# Reading a nanobody interface on a NUDIX protein

The surface this nanobody covers is a stretch of β-strand with helices on either side, mixing hydrophobic and charged side chains. It belongs to the target, a NUDIX domain-containing protein from Bacillota.

Target sequence: MIRKSSALIINNNKMLVVKKKKNPTHYILPGGKIENSETPLDALKRELNEEINLNTVDNDFDFLGIFYTNSQFENSQLETYLFHLNNKKINGEIIIGREIGSYEWISLDDGQRSDLSSGITEFAIKEALKIGNKNDE

Starting nanobody: QVQLQESGGGLVQAGGSLRLSCAGSGRISGLHVVAWFRQAPGKEREFVSSINLVYDIIVYRDSVKGRFTIARDNAANAVYLQMNSLKPEDTAVYYCAAMERNGDEVYWGQGTQVTVSS

Structure prediction before any mutation:
Amino acid sequence: MIRKSSALIINNNKMLVVKKKKNPTHYILPGGKIENSETPLDALKRELNEEINLNTVDNDFDFLGIFYTNSQFENSQLETYLFHLNNKKINGEIIIGREIGSYEWISLDDGQRSDLSSGITEFAIKEALKIGNKNDE
Amino acid sequence: QVQLQESGGGLVQAGGSLRLSCAGSGRISGLHVVAWFRQAPGKEREFVSSINLVYDIIVYRDSVKGRFTIARDNAANAVYLQMNSLKPEDTAVYYCAAMERNGDEVYWGQGTQVTVSS
Repeated sequence: MIRKSSALIINNNKMLVVKKKKNPTHYILPGGKIENSETPLDALKRELNEEINLNTVDNDFDFLGIFYTNSQFENSQLETYLFHLNNKKINGEIIIGREIGSYEWISLDDGQRSDLSSGITEFAIKEALKIGNKNDE
Repeated sequence: QVQLQESGGGLVQAGGSLRLSCAGSGRISGLHVVAWFRQAPGKEREFVSSINLVYDIIVYRDSVKGRFTIARDNAANAVYLQMNSLKPEDTAVYYCAAMERNGDEVYWGQGTQVTVSS
């Protein structure tokens, strides 16, 4: 079982996804493995700083839930703590960190792409759409 | 402060059903996620299901999908877990947990025993 924290970052009905240099075949959500003694939120804050140079505080996030998928890369089950970055605007270009090769703002209609990780196709797009619908109400 | 109380546990034959309830007393405004966990003897506590009370996001552990249903009851200030098609492997103490907006503060109930006989 691999435990990770991931962020839904949504702007204008698009969701931020990243691609790591070491694994350039699939986009994933920003985030990463939860290290020993970290809370899921602490791990996410650390990963967002490292991956996209984003400094965050606890109150920037809404916890959405825990999701389970199979890792395409590690032949093991993933346990993902999913957070919505709700109270922080992303201004300007994304500044990616050393380990990130590229990023993309994908449309929430893009769920059929073969270059998206199982976390994105199995739960993230669906949950992002739910968040968008509540915000429109 | 939030106090949680589980109810609805008991003994049931395989294939049967139980409905667990997690009722809050005190102030539950500001809580964003209610989750069910379970712990069998000699095993680690494991996630079963959750509901995000802001976005109505519902998650199930794969082994309970299609058998268990989580829902809120706003009139009773409660969340329930409908457990159908129960299996001996579902035998555990079931705990309800409630979490604040960012997941940092977690409030736990005392647990309710579910025993599924074969």

All structures and binding effects here come from computation, not from measurement. Residues are numbered sequentially along each chain, without an antibody numbering scheme. Each step makes a change to the binder and compares it with the reference, the best design so far, which is initially the starting nanobody.

## 1. V54Q

The binder's Val54, in CDR2, only grazes the target's Lys134. With glutamine there, is the complex predicted to be more or less stable?

Less stable, so the change is dropped. The variant has no reliable modelled placement, and valine's slight contact does little to explain the loss.

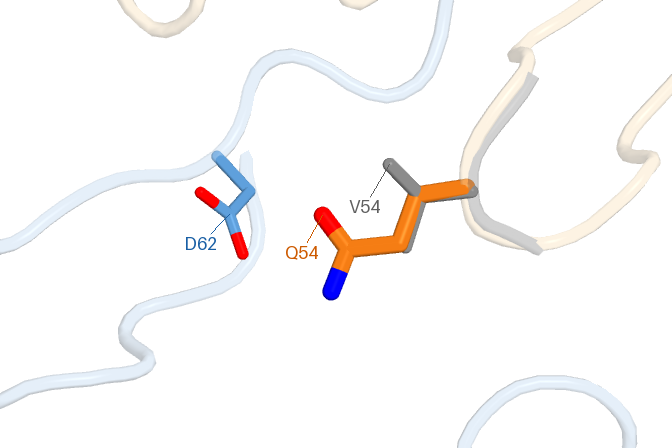
V54Q near the target's Asp62, with the old side chain gray, the new one orange and target residues blue. Each close-up shows one of several predicted models, with close polar atoms joined by dashes; a bond that most other predictions lack is treated as absent in the text.

## 2. I57S

Ile57, in the binder's CDR2, rests against the target's Leu64 and Glu127. Is serine a predicted gain, loss or wash?

A loss, and isoleucine stays. The new contacts are uncertain, but a small polar side chain probably cannot replace the hydrophobic cover over Leu64.

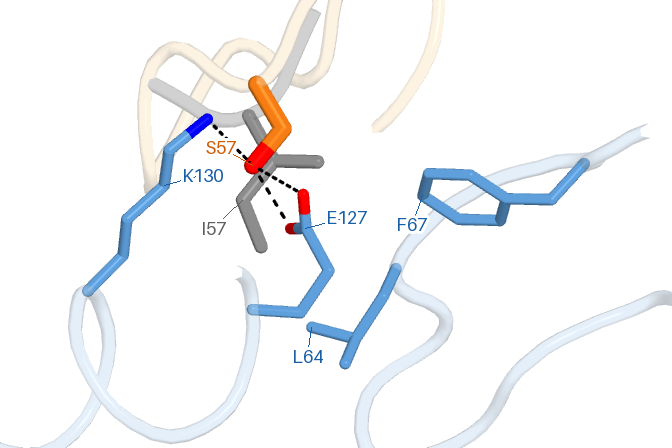
I57S with the target's Leu64, Phe67, Glu127 and Lys130.

## 3. I57W

Tryptophan now replaces the same isoleucine beside the target's Leu64 and Glu127. Does it undermine the reference's predicted binding?

Yes, severely, and it is discarded. No dependable complex emerges. The broad, rigid indole may not fit where the compact isoleucine does.

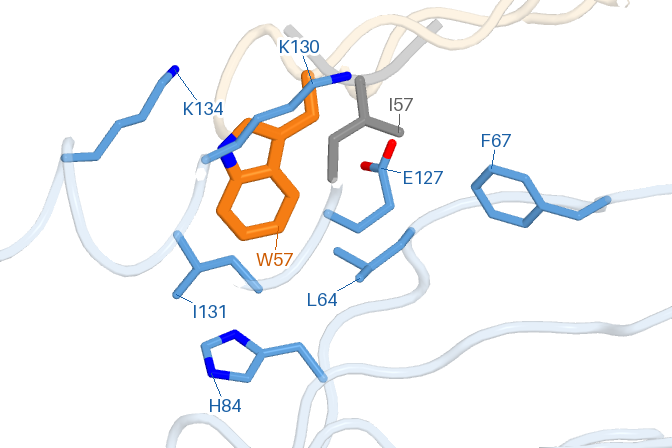
I57W amid target residues including Leu64, Phe67, Glu127 and Ile131.

## 4. N102E

The binder's Asn102, in CDR3, lies against the target's Leu41 and Asp58. Is glutamate expected to make the binder stick better?

No, predicted binding is far worse, so asparagine remains. The variant's position is unresolved, but a negative charge would plausibly be repelled by Asp58 and sit poorly beside hydrophobic Leu41.

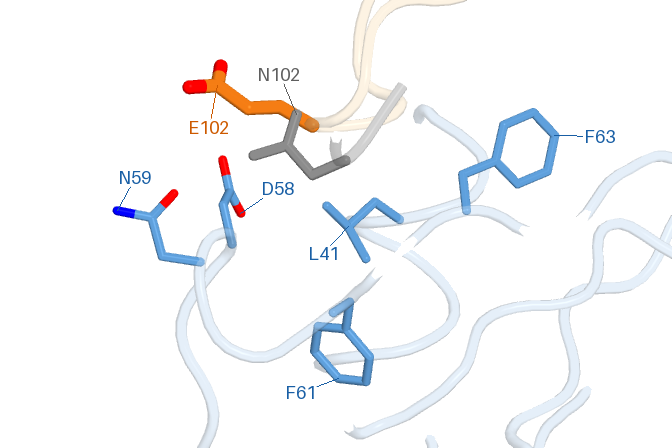
N102E with the target's Leu41, Asp58, Asn59, Phe61 and Phe63.

## 5. V59W

Val59, in the binder's CDR2, contacts the target's Phe67. Is the tryptophan variant predicted to bind more strongly or more weakly?

More weakly, and valine is retained. Aromatic rings can pair well, but only with room to do so. The model settles on no clear arrangement, and excess bulk is a possible cause.

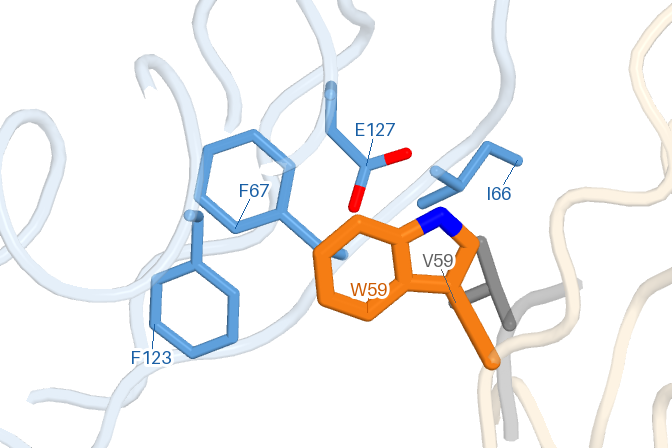
V59W with the target's Ile66, Phe67, Phe123 and Glu127.

## 6. I57L

The binder's Ile57, which meets the target's Leu64 and Glu127, becomes its isomer leucine. What is the computed consequence for binding?

Greatly reduced binding, so the reference stands. There is no trustworthy pose to inspect. Leucine is similarly hydrophobic but branches one carbon farther from the backbone, which suggests that shape matters here.

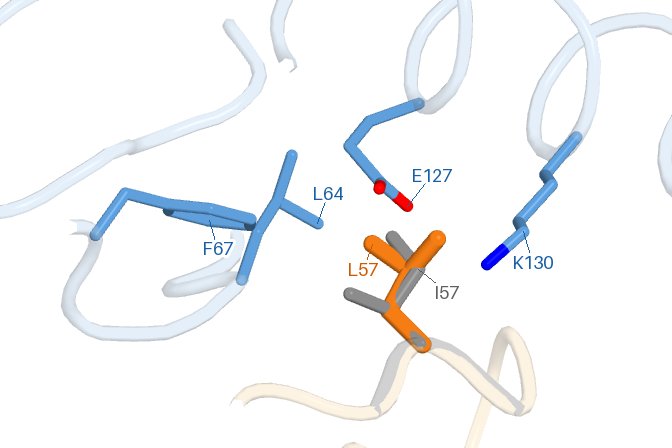
I57L, overlaid on the reference pose, with the target's Leu64, Phe67, Glu127 and Lys130.

## 7. V59I

Isoleucine adds one carbon to the binder's Val59, next to the target's Phe67. Does the modelled complex become more or less stable?

It is about equally stable, and the change is not adopted. Ile59 reaches the target's Gly65 and Ile66 as well as Phe67, while the binder's Arg101 gains a hydrogen bond to the target's Phe61 backbone. The site seems to accept modest growth without rewarding it.

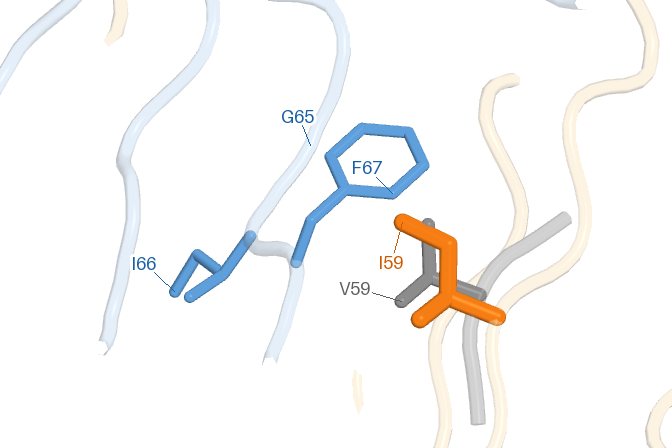
V59I with the target's Gly65, Ile66 and Phe67.

## 8. V33H

Val33, in the binder's CDR1, sits against the target's Phe63. Does histidine come out as a predicted gain, loss or wash?

A large loss, so valine stays. Although the geometry is uncertain, a bigger, polar ring probably suits this hydrophobic contact less well than a small aliphatic group.

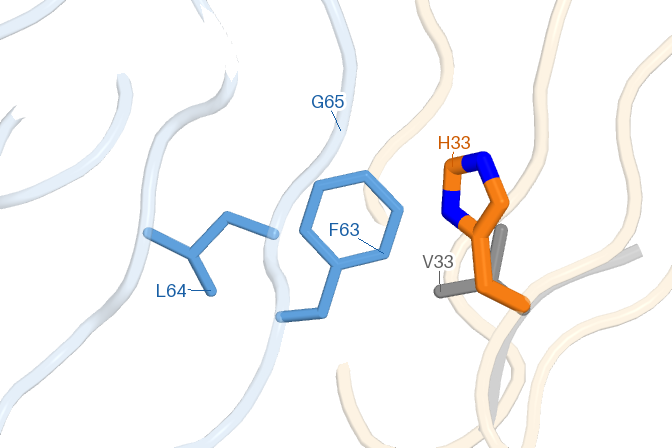
V33H with the target's Phe63, Leu64 and Gly65.

## 9. Y55K

The binder's Tyr55, in CDR2, hydrogen-bonds to the target's Asp62 and leans on Leu64, Ile131 and Lys134. Does lysine undermine what the reference is modelled to do well?

Yes, badly, and it is set aside. The variant cannot be placed with confidence. Lysine could in principle pair with Asp62, but it lacks the ring that covers the hydrophobic residues and may be repelled by Lys134.

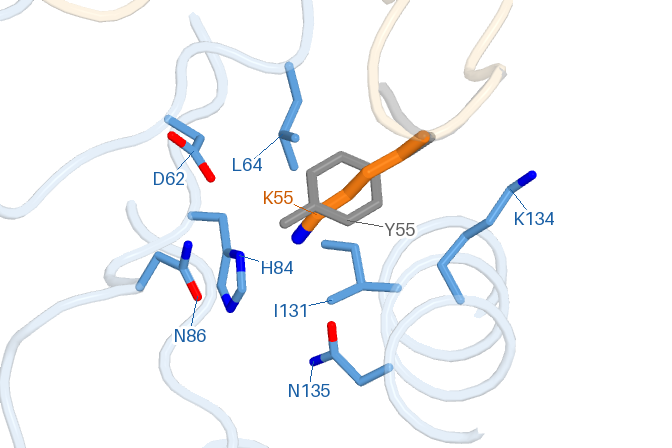
Y55K, overlaid on the reference pose, with target residues including Asp62, Leu64, Ile131 and Lys134.

## 10. S50A

Ser50, in the binder's CDR2, just brushes the target's Gly65 and Ile66. Does alanine help the binder stick, according to the prediction?

No, it makes predicted binding much worse, and serine is kept. No convincing pose results, and such faint contacts do not explain the drop. The hydroxyl might support the binder's own structure.

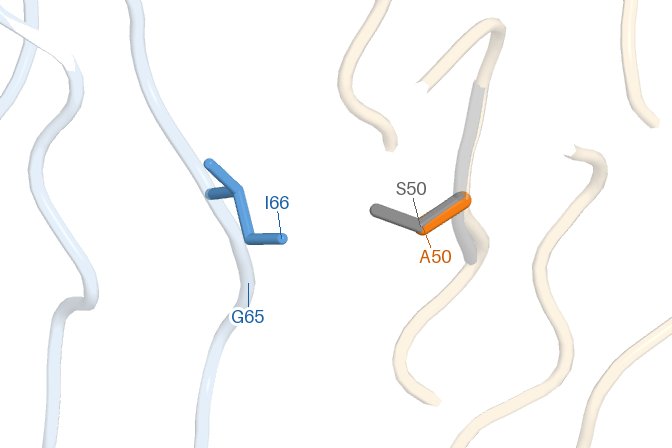
S50A, overlaid on the reference pose, with the target's Gly65 and Ile66.

## 11. D56S

The binder's Asp56, in CDR2, forms a salt bridge with the target's Lys134. Is the serine variant expected to be a stronger or weaker binder?

Weaker, so aspartate remains. Losing the bridge may contribute in this design, but serine is also shorter, and without a reliable structure the cause stays open.

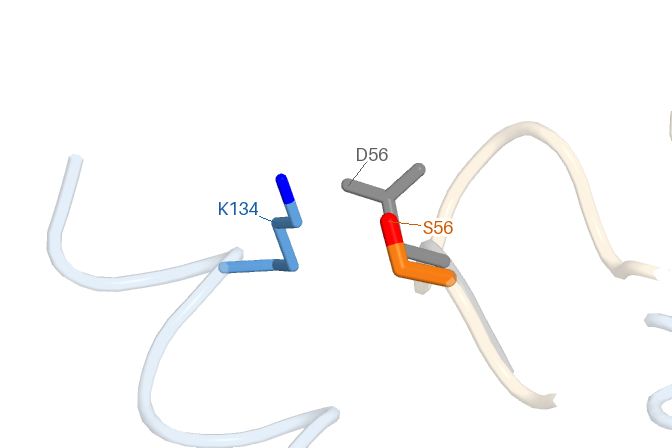
D56S with the target's Lys134.

## 12. D104R

Asp104, in the binder's CDR3, sits close to another negative charge, the target's Asp58. What does arginine do to predicted binding?

It greatly enhances it, and this variant becomes the reference. Arg104 forms salt bridges with the target's Asp42 and Asp58 and a hydrogen bond to Thr39. Turning repulsion into attraction probably outweighs the arginine's proximity to the target's positive Lys45.

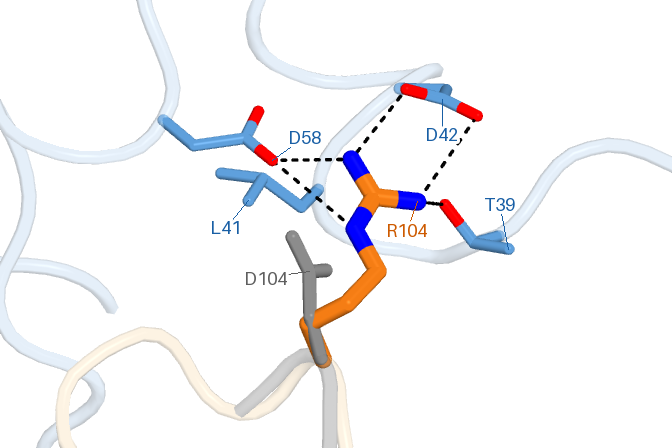
D104R with the target's Thr39, Leu41, Asp42 and Asp58.

## 13. N52V

In the new reference, the binder's Asn52 in CDR2 touches the target's Leu64 and hydrogen-bonds to the backbone of Phe63 and Leu64. Would valine make the computed complex more or less stable?

About equally stable, and the reference is unchanged. Val52 keeps the Leu64 contact but gives up the hydrogen bonds, and the binder's Tyr55 loses its bond to the target's Asp62.

Other contacts may compensate. The binder's His32 now bonds to the target's Phe63 backbone and its Asn102 to the target's Asn59, while its Ile57 reaches the target's Lys130.

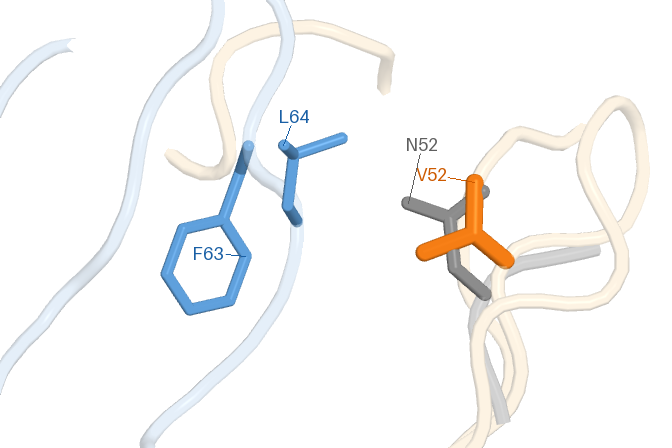
N52V with the target's Phe63 and Leu64.

## 14. I57G

Glycine removes the side chain of the binder's Ile57, which lies against the target's Leu64 and Glu127. Is the prediction a gain, a loss or a wash?

A heavy loss, so isoleucine stays. Gly57 makes only glancing contact with the target's Lys130, and a contact gained between the binder's Phe47 and the target's Ile66 does not make up for it. With serine, tryptophan and leucine also faring worse, the site appears to need isoleucine's particular size and branching.

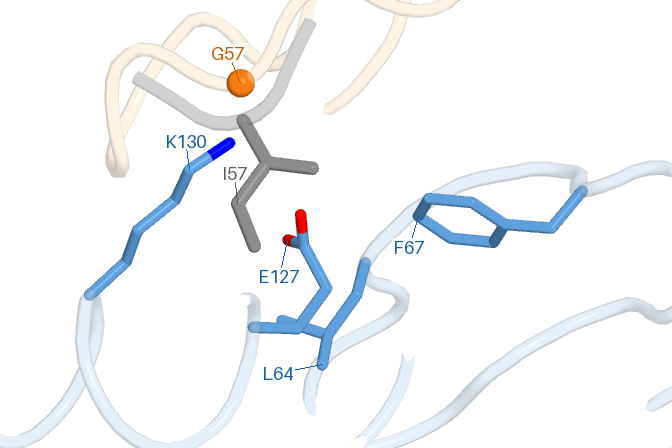
I57G with the target's Leu64, Phe67, Glu127 and Lys130.

## 15. N52I

Isoleucine replaces the binder's Asn52, which touches the target's Leu64 and bonds to the Phe63 and Leu64 backbone. Does this undermine the reference's expected binding?

Yes, sharply, and asparagine is retained. The model offers no secure placement. Valine cannot make those hydrogen bonds either, yet it is tolerated, so crowding by isoleucine's extra carbon is the likelier explanation.

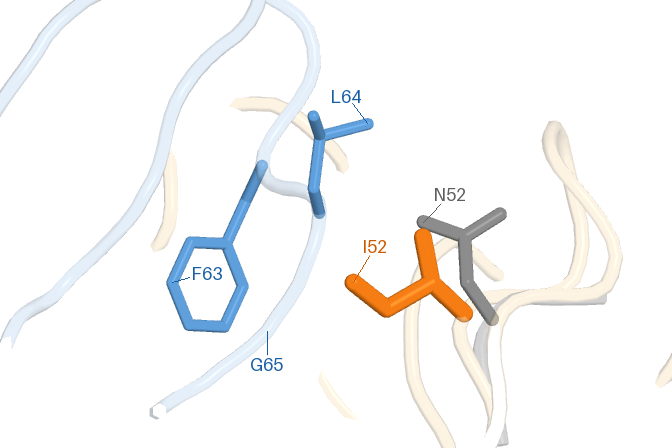
N52I, overlaid on the reference pose, with the target's Phe63, Leu64 and Gly65.

## 16. M99F

Met99, in the binder's CDR3, rests on the target's Phe63. Is phenylalanine predicted to make the binder stick better?

Yes, it improves predicted binding and joins D104R in the reference. Phe99 keeps the Phe63 contact, and the binder's Arg104 now also lies against the target's Leu41. A rigid aromatic ring may complement Phe63 better than flexible methionine does.

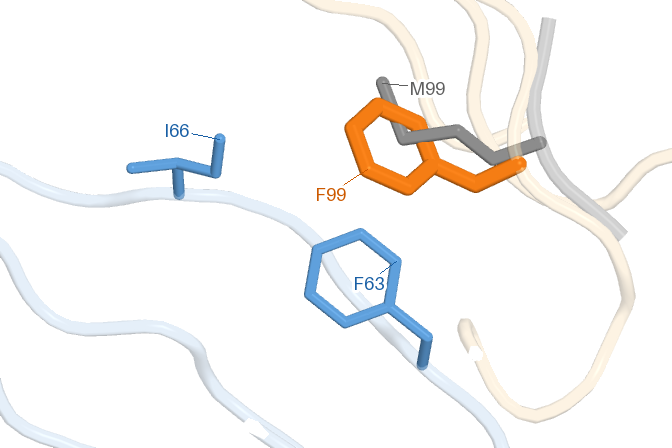
M99F with the target's Phe63 and Ile66.

## 17. G103A

The binder's Gly103, in CDR3, makes only light contact with the target's Phe63. Is the alanine variant modelled as stronger or weaker than the reference?

Neither, it is about on par and is not carried forward. The new methyl group meets the target's Phe63 and Phe83. The binder's Asn102 gains a hydrogen bond to the target's Asp58 backbone and a contact with Phe61, but the binder's Tyr55 loses its bond to the target's Asp62. These shifts may cancel out.

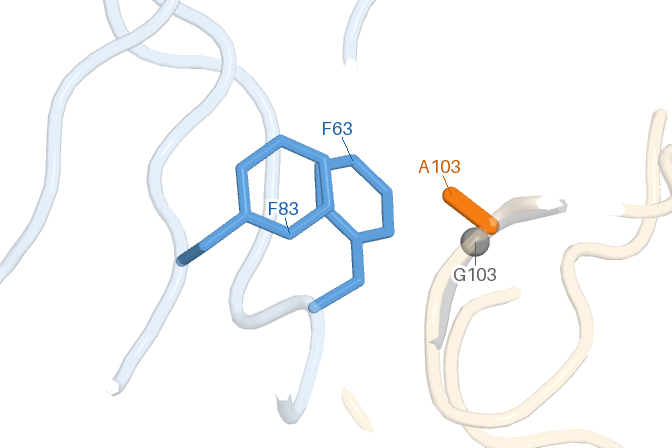
G103A with the target's Phe63 and Phe83.

## 18. D56N

In the current reference, the binder's Asp56 no longer bridges to the target's Lys134 and only skims Lys130. What is the predicted consequence of neutral asparagine?

Essentially unaltered binding, so aspartate is left in place. Asn56 skims Lys130 in the same way. The charge seems dispensable here, although the different background prevents a direct comparison with D56S.

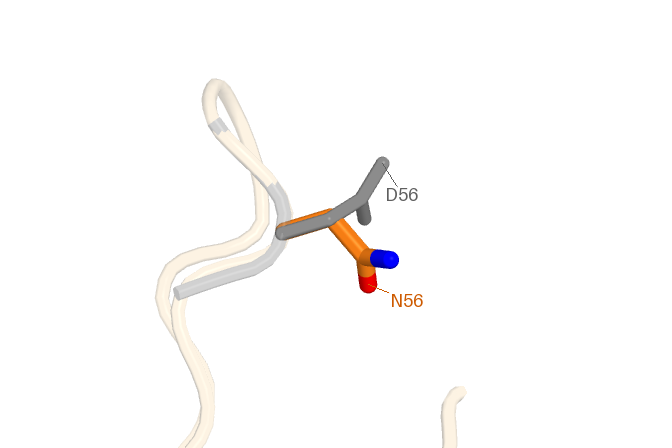
D56N, with no target residue close enough to be drawn.

## What this target wants from a binder

The best design is M99F+D104R. It is predicted to bind far better than the starting nanobody, with moderate confidence in its modelled interface.

Final sequence: QVQLQESGGGLVQAGGSLRLSCAGSGRISGLHVVAWFRQAPGKEREFVSSINLVYDIIVYRDSVKGRFTIARDNAANAVYLQMNSLKPEDTAVYYCAAFERNGREVYWGQGTQVTVSS

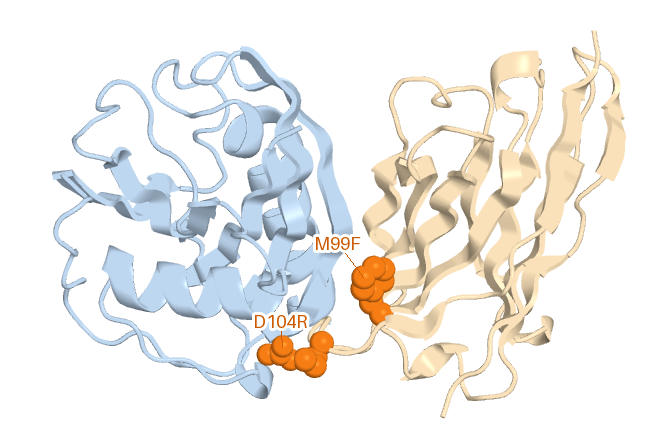
The whole final complex, with the target pale blue, the binder pale orange and the changed side chains, Phe99 and Arg104, as orange spheres.

Near the target's Asp42 and Asp58, the predictions favor a positive arginine at binder position 104 and disfavor acids at 102 and 104. Around the target's Phe63, they favor an aromatic ring at binder position 99 and a small hydrophobic valine at 33. The binder's Arg101, which pairs with the target's Asp62, and Phe47, which contacts the target's Ile66 and Tyr68, also contribute to the modelled interface, but neither is varied.

In CDR2, the predictions favor keeping Tyr55 and Ile57 over the target's Leu64, along with Ser50. Binder position 52 accepts asparagine or valine, and 59 accepts valine or isoleucine. They argue against extra bulk at 52 and 57, tryptophan at 59, lysine at 55, and shrinking or rebranching Ile57. Added contacts alone bring no assured gain: the predictions favor matched charge and closely fitting shape.